The site on this MvdD-like pre-ATP grasp domain-containing protein from Ruminococcus flavefaciens poses a mixed chemical problem. A strand edge offers backbone hydrogen bonds, while the neighboring helices set hydrophobic side chains beside charged ones. Our binder, a nanobody, has to accommodate both. All structures and outcomes here are computed, and experiments might disagree.

Target: MSKILIITYSYDKTVDYIMKKFNHKADFFRFNVDLFSEYKVTISAVNWEIAHGNDTISKDTTTSIYYRKPAFPDTSEFEIEYRRMINSDILAIIYGLSQQLFQLLYGIQVQKQEN

Starting binder: EVQLVESGGGLVQPGGSLRLSCAASGRTSSIPNMAWFRQAPGQEREFVAGISLNFQFELYADSVRGRFTNSRDNSKNTLYLQMNSLRAEDTAVYYCAAFKTGNIRDLFNPDAVDYWGQGTLVTVSS

Structure prediction before any mutation:
């Protein structure tokens, strides 16, 4: 069934309002990036899937993406040299979901291996 | 140094299942990402699956997506690969790989691997 992916943060009151007002007209999947650890993200060259508890959304079921400026999760439990890389990887995933960068990344790898 | 030891390979019929293990030892606190690669006879090593040790990011080759699943036991520093619905083309030596970098983009690149295991053979044949 088709869904609307909302990329946001847990405190985004505008998204709270939109979901409350329009939940009877649309099936939303809310991806609160500041709570990234509550989600499981699975990626391949041709598809992606995000799970949160019993709810899931994938590239094939997404009809539109509503991008809000997300807040990053707390990374203080990680060693300092990894914190920037963790945030960079989260950004790459988010931009890939919204701008399909994963296909570009896998395309580069496939061309490199063909040579 | 980090040492990786794979186990769990064997002979299995098509449609069957195996679970591979990769035990990591040594200076494992510096290893943010791990992956599985495989090599069939006469072929190059190819990416199978990757996982961030501290994130819930999982990458899969399209040929195994939906059939293979990563999991981990951080208390034992062990990465598992559950392989279901096995096919003849899955026959290969499977290698565990570890990366010093935290860059998720390196997980599919064998040239970025810092540590390799010695491999475990999986044969899928009737």

Numbering is sequential along each chain, with no antibody scheme. Mutations are always in the binder, and the residues they contact belong to the target. Each trial modifies the reference, the best design so far.

## Trial 1: G102L/D111Q

In CDR3, G102 grazes the target's M85 and D89, and D111 grazes its K112. With G102L/D111Q, the binder's predicted hold loosens. The variant cannot be placed reliably; perhaps the loop needs glycine's flexibility or small size.

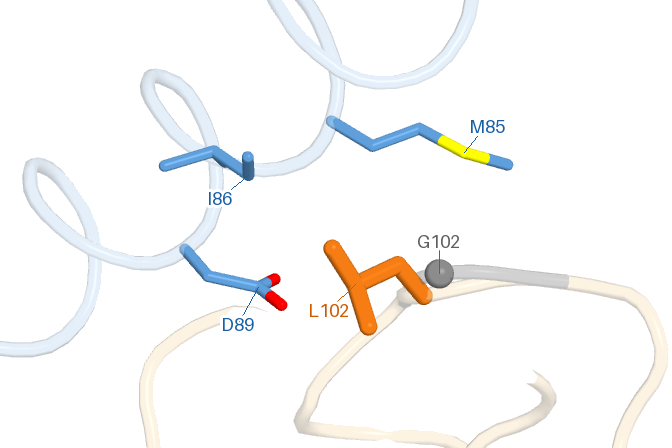
G102L near target M85, I86 and D89, with old side chains gray, new ones orange and target residues blue. Each close-up shows one of several predicted models, with close polar atoms joined by dashes; some don't hold up in repeat predictions, and the text doesn't count them.

## Trial 2: F55R/F57D

In CDR2, F55 lies against target F78, I86 and I90, and F57 against F36, D89, I90 and I93. Introducing F55R/F57D greatly impairs predicted binding. No convincing complex emerges. Charges probably suit this greasy patch poorly, and the aspartate may also repel D89.

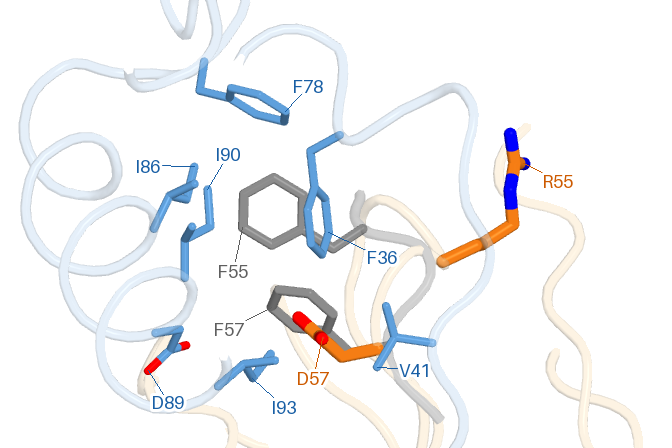
F55R/F57D overlaid on the earlier pose, with target F36, F78, I86, D89 and I93.

## Trial 3: P32W/G102Y/R105Y

P32, in CDR1, rests on target Y82; G102 skims M85 and D89, and R105 skims S88, A92 and L105. P32W/G102Y/R105Y is a predicted setback. The pose is uncertain, so crowding by the new rings is only a guess.

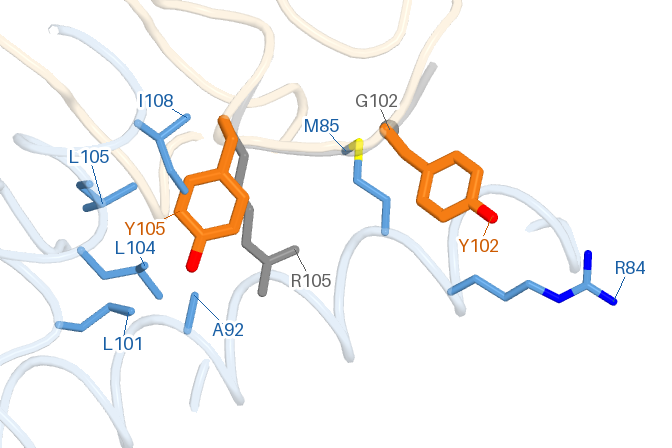
G102Y/R105Y among target residues including M85, A92 and L105.

## Trial 4: S30D/F55Q

The backbone of S30 hydrogen-bonds to target Y82, and F55 covers F78, I86 and I90. In the model, S30D/F55Q neither helps nor hurts appreciably, and the starting design remains the reference. D30 only brushes Y82, and Q55 only K40. Binder Q56 gains a hydrogen bond to the S37 backbone, possibly compensating. The ring at 55 seems dispensable here.

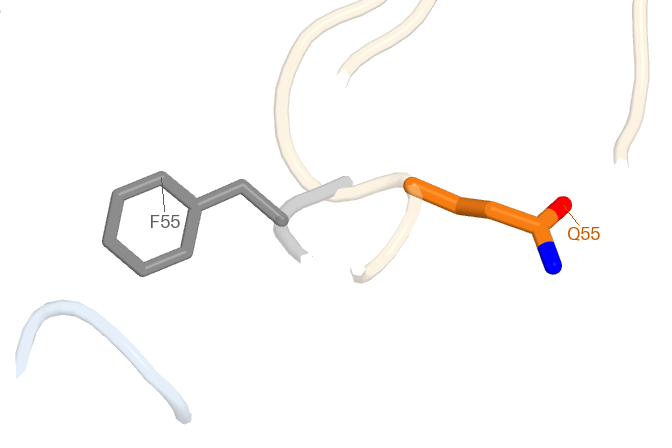
F55Q, with the old binder overlaid on the new pose and no target residue near enough to draw.

## Trial 5: N103K/I104H

N103 lightly touches target D89, while I104 leans on it and hydrogen-bonds to it through the backbone. With N103K/I104H, the modelled grip weakens. No trustworthy pose results, despite the added positive charge near an aspartate. Position 104 may prefer a nonpolar side chain.

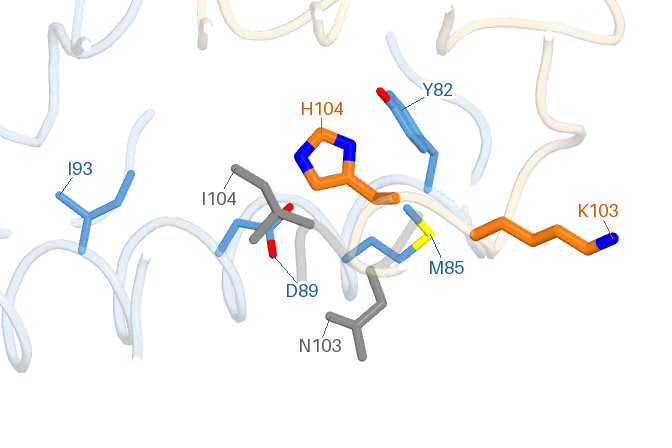
N103K/I104H near target Y82, M85, D89 and I93.

## Trial 6: P32Y/F57L

P32 sits on target Y82, and F57 on F36, D89, I90 and I93. Introducing P32Y/F57L improves predicted binding, making this the reference. Y32 stays on Y82, while L57 keeps I93 and reaches V41 and I43 on the strand. Leucine may fit between strand and helix better, or tyrosine may cover Y82 more fully; the trial cannot separate them.

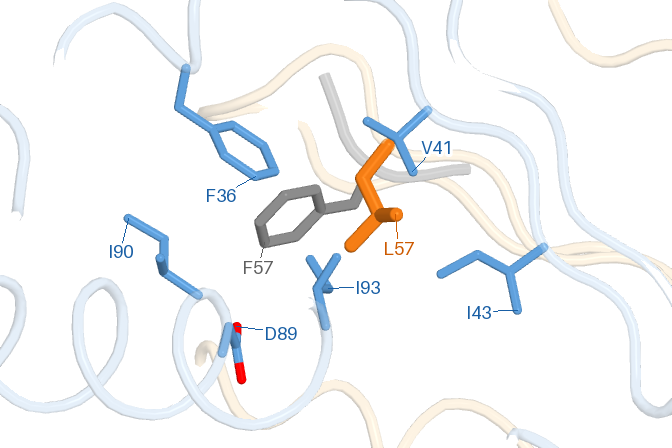
F57L among target F36, V41, I43, D89, I90 and I93.

## Trial 7: T101D/I104R

T101 contacts target M85; I104 contacts D89 and I93, with its backbone bonded to D89. T101D/I104R sets predicted binding back. R104 forms a salt bridge with D89 but leaves I93, and D101 lies near the like-charged E81. The pose shifts, pulling binder F55 off F36 and I86. Repulsion and lost packing plausibly outweigh the ion pair.

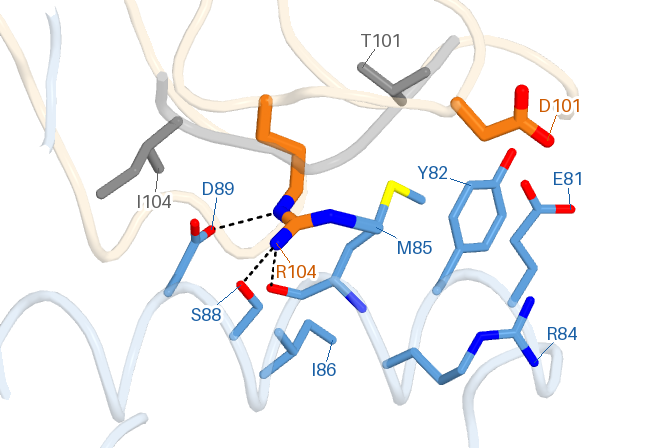
T101D/I104R beside target E81, M85, I86 and D89.

## Trial 8: K100R/N103R/F108H

K100 and N103 have only glancing contact with target Y82 and D89, respectively, while F108 rests on target L105 and Y106. K100R/N103R/F108H helps computed binding greatly and becomes the reference. R100 has no stable partner, R103 lies on M85, and H108 keeps Y106 while hydrogen-bonding to its backbone. Binder N54 also gains packing and a hydrogen bond with Y82. The benefit may be spread across both loops, and no single mutation can be credited.

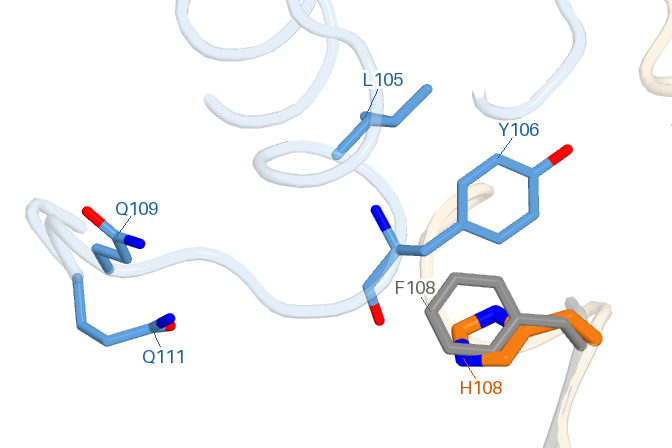
F108H beside target L105, Y106, Q109 and Q111.

## Trial 9: N54G/Q56N/N109R

N54 touches target F78 and Y82, hydrogen-bonding to the latter. Q56 contacts Y39 and K40 and bonds to the S37 and V41 backbones; N109 has no lasting partner. With N54G/Q56N/N109R, the predicted hold slackens. N56 preserves most contacts and R109 finds none, but G54 loses Y82 and scarcely reaches F78, making it the likeliest cause.

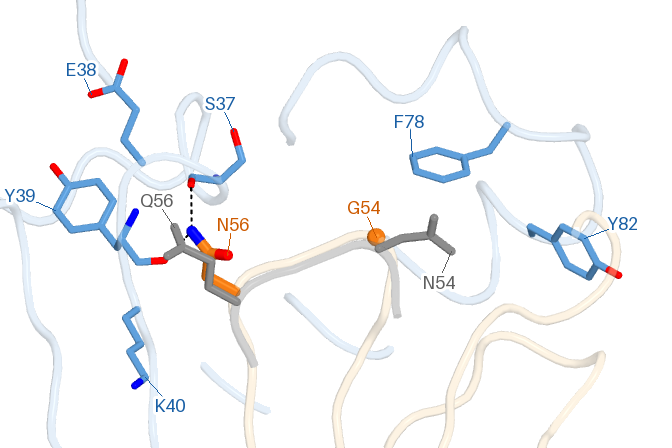
N54G/Q56N with target S37, Y39, K40, F78 and Y82.

## Trial 10: I104F/R105L

I104 rests on target D89 and bonds to it through the backbone; R105 hydrogen-bonds to S88 and touches target L105. Introducing I104F/R105L improves modelled binding, and both mutations join the reference. The backbones at 104 and 105 now both bond to D89, and the new leucine covers A92 and I93. This nonpolar fit probably outweighs losing the hydrogen bonds from binder R105 and H108.

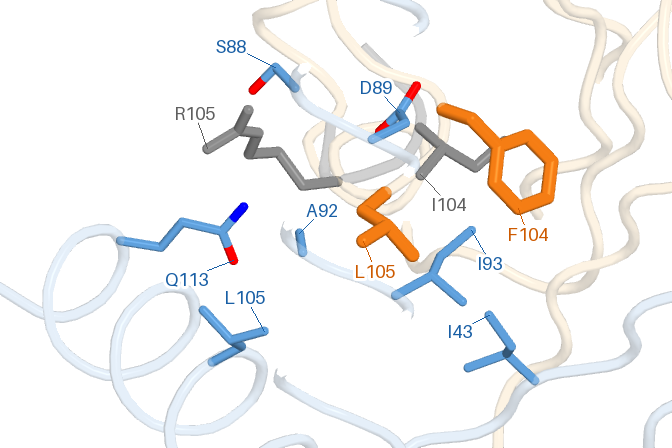
I104F/R105L near target S88, D89, A92 and I93.

## Trial 11: Y32L/L59M

Y32 lies on target Y82, and L59 on I43. Y32L/L59M is a step backward for predicted binding. L32 still touches Y82, but M59 trades I43 for Y106, and binder N54 loses Y82. Weaker support at either site could be responsible.

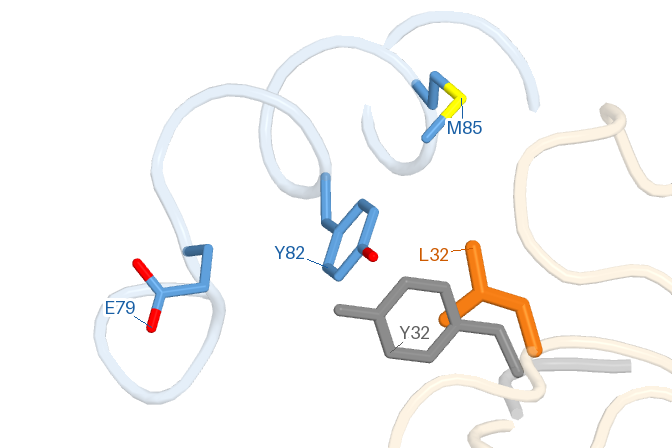
Y32L with target E79, Y82 and M85.

## Trial 12: F55I/E58M

F55 spans target F36, S37, F78 and I86. E58 forms a salt bridge with K40 and pairs its backbone with V41 and I43. F55I/E58M hurts computed binding. I55 retains only F36 and I86, M58 keeps the pairing without the salt bridge, and binder N54 again leaves Y82. Since glutamine was tolerated at 55 earlier, I suspect the lost charge more.

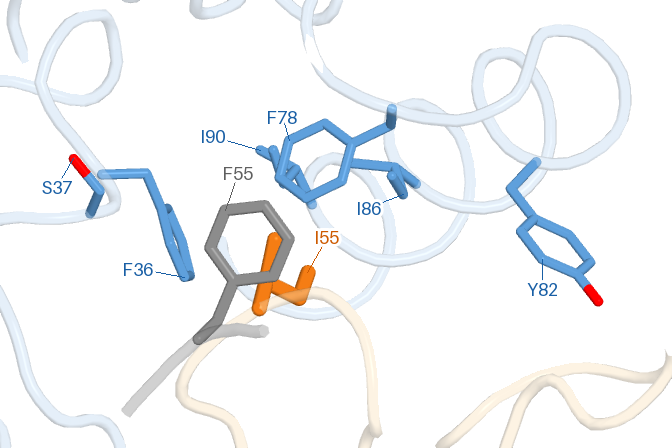
F55I among target F36, S37, F78, I86 and I90.

## Trial 13: Y32H/R103Y

Y32 contacts target Y82, while R103 now lies across S88 and D89. With Y32H/R103Y, the predicted hold is essentially unchanged, so the reference stands. H32 keeps Y82 and hydrogen-bonds to E79, and Y103 covers M85, S88 and D89. Binder F55 loses F78, perhaps offsetting these gains. Positive charge at 103 appears optional.

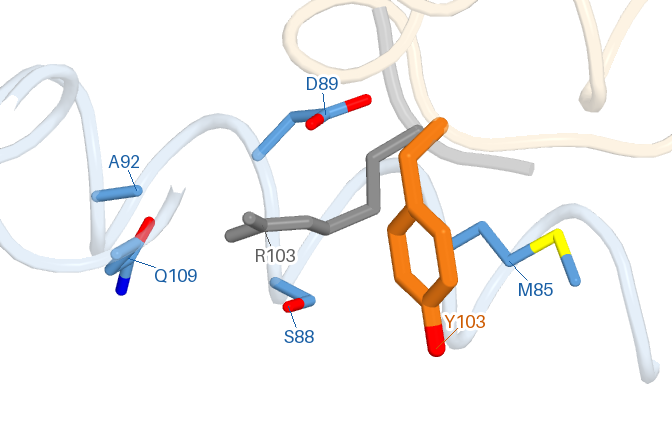
R103Y with target M85, S88, D89, A92 and Q109.

## Trial 14: Y32N/N54Y/L57I

Y32 and N54 share target Y82, with N54 hydrogen-bonding to it and also touching F78. L57 contacts F36, V41 and I93. Introducing Y32N/N54Y/L57I impairs predicted binding. N32 and I57 keep the same partners, while Y54 adds I86 but loses the hydrogen bond. Binder F55 leaves F78, suggesting that the larger neighbor crowds it.

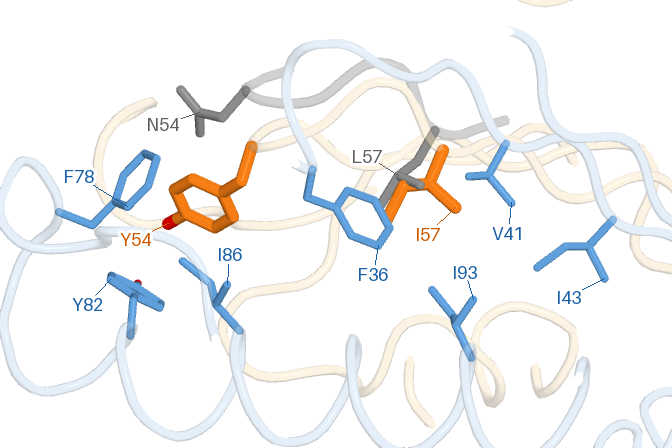
N54Y/L57I among target F36, V41, F78, Y82, I86 and I93.

## Trial 15: E58F/R103D

E58 pairs with the target strand and forms a salt bridge with K40; R103 rests on S88 and D89. E58F/R103D is a setback for modelled binding. F58 keeps the pairing and lies against K40 and T42 without the charge attraction, while D103 approaches the like-charged D89. The pose shifts and binder N54 loses Y82. Both electrostatic changes may contribute.

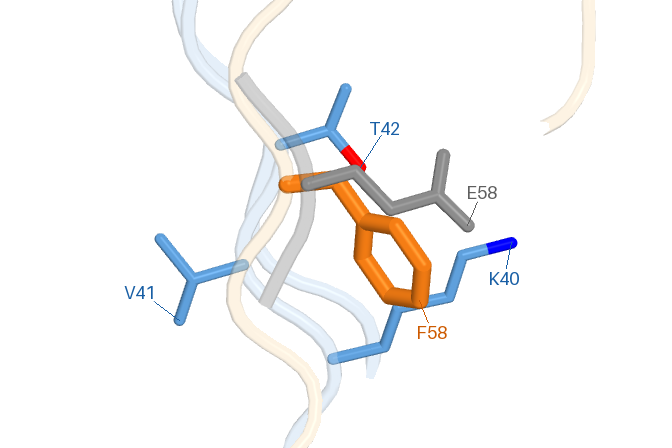
E58F beside target K40, V41 and T42.

## What this target wants

The best design comes from trial 10 and carries P32Y/F57L/K100R/N103R/I104F/R105L/F108H. Its predicted binding is far better than the starting design's, with a confidently modelled interface.

Final binder: EVQLVESGGGLVQPGGSLRLSCAASGRTSSIYNMAWFRQAPGQEREFVAGISLNFQLELYADSVRGRFTNSRDNSKNTLYLQMNSLRAEDTAVYYCAAFRTGRFLDLHNPDAVDYWGQGTLVTVSS

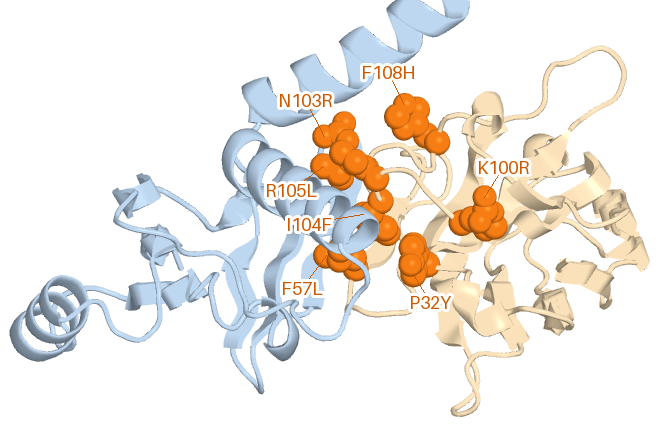
The final complex, with the target pale blue, the binder pale orange and side chains differing from the start as orange spheres.

The predictions favor a binder that extends the target's sheet, pairing the backbones of Q56, E58 and Y60 with target V41 and I43, while framework D62 hydrogen-bonds to target S44 through V46. Alongside, they favor glutamate at 58 for target K40 and hydrophobic side chains at 55, 57 and 59, particularly leucine at 57. Around target Y82, they favor tyrosine or histidine at 32 and a compact hydrogen-bonding asparagine at 54.

In CDR3, the favored arrangement meets target D89 with backbone hydrogen bonds from nonpolar residues at 104 and 105, with leucine at 105 covering target A92 and I93. Arginine or tyrosine fits at 103, and histidine at 108 rests on target Y106 and Q109.

The predictions discourage charges in the hydrophobic patch, acids near target E81 or D89, bulk at 102, and changes that pull binder N54 away from target Y82. Because every trial combines mutations, each of these preferences remains an inference.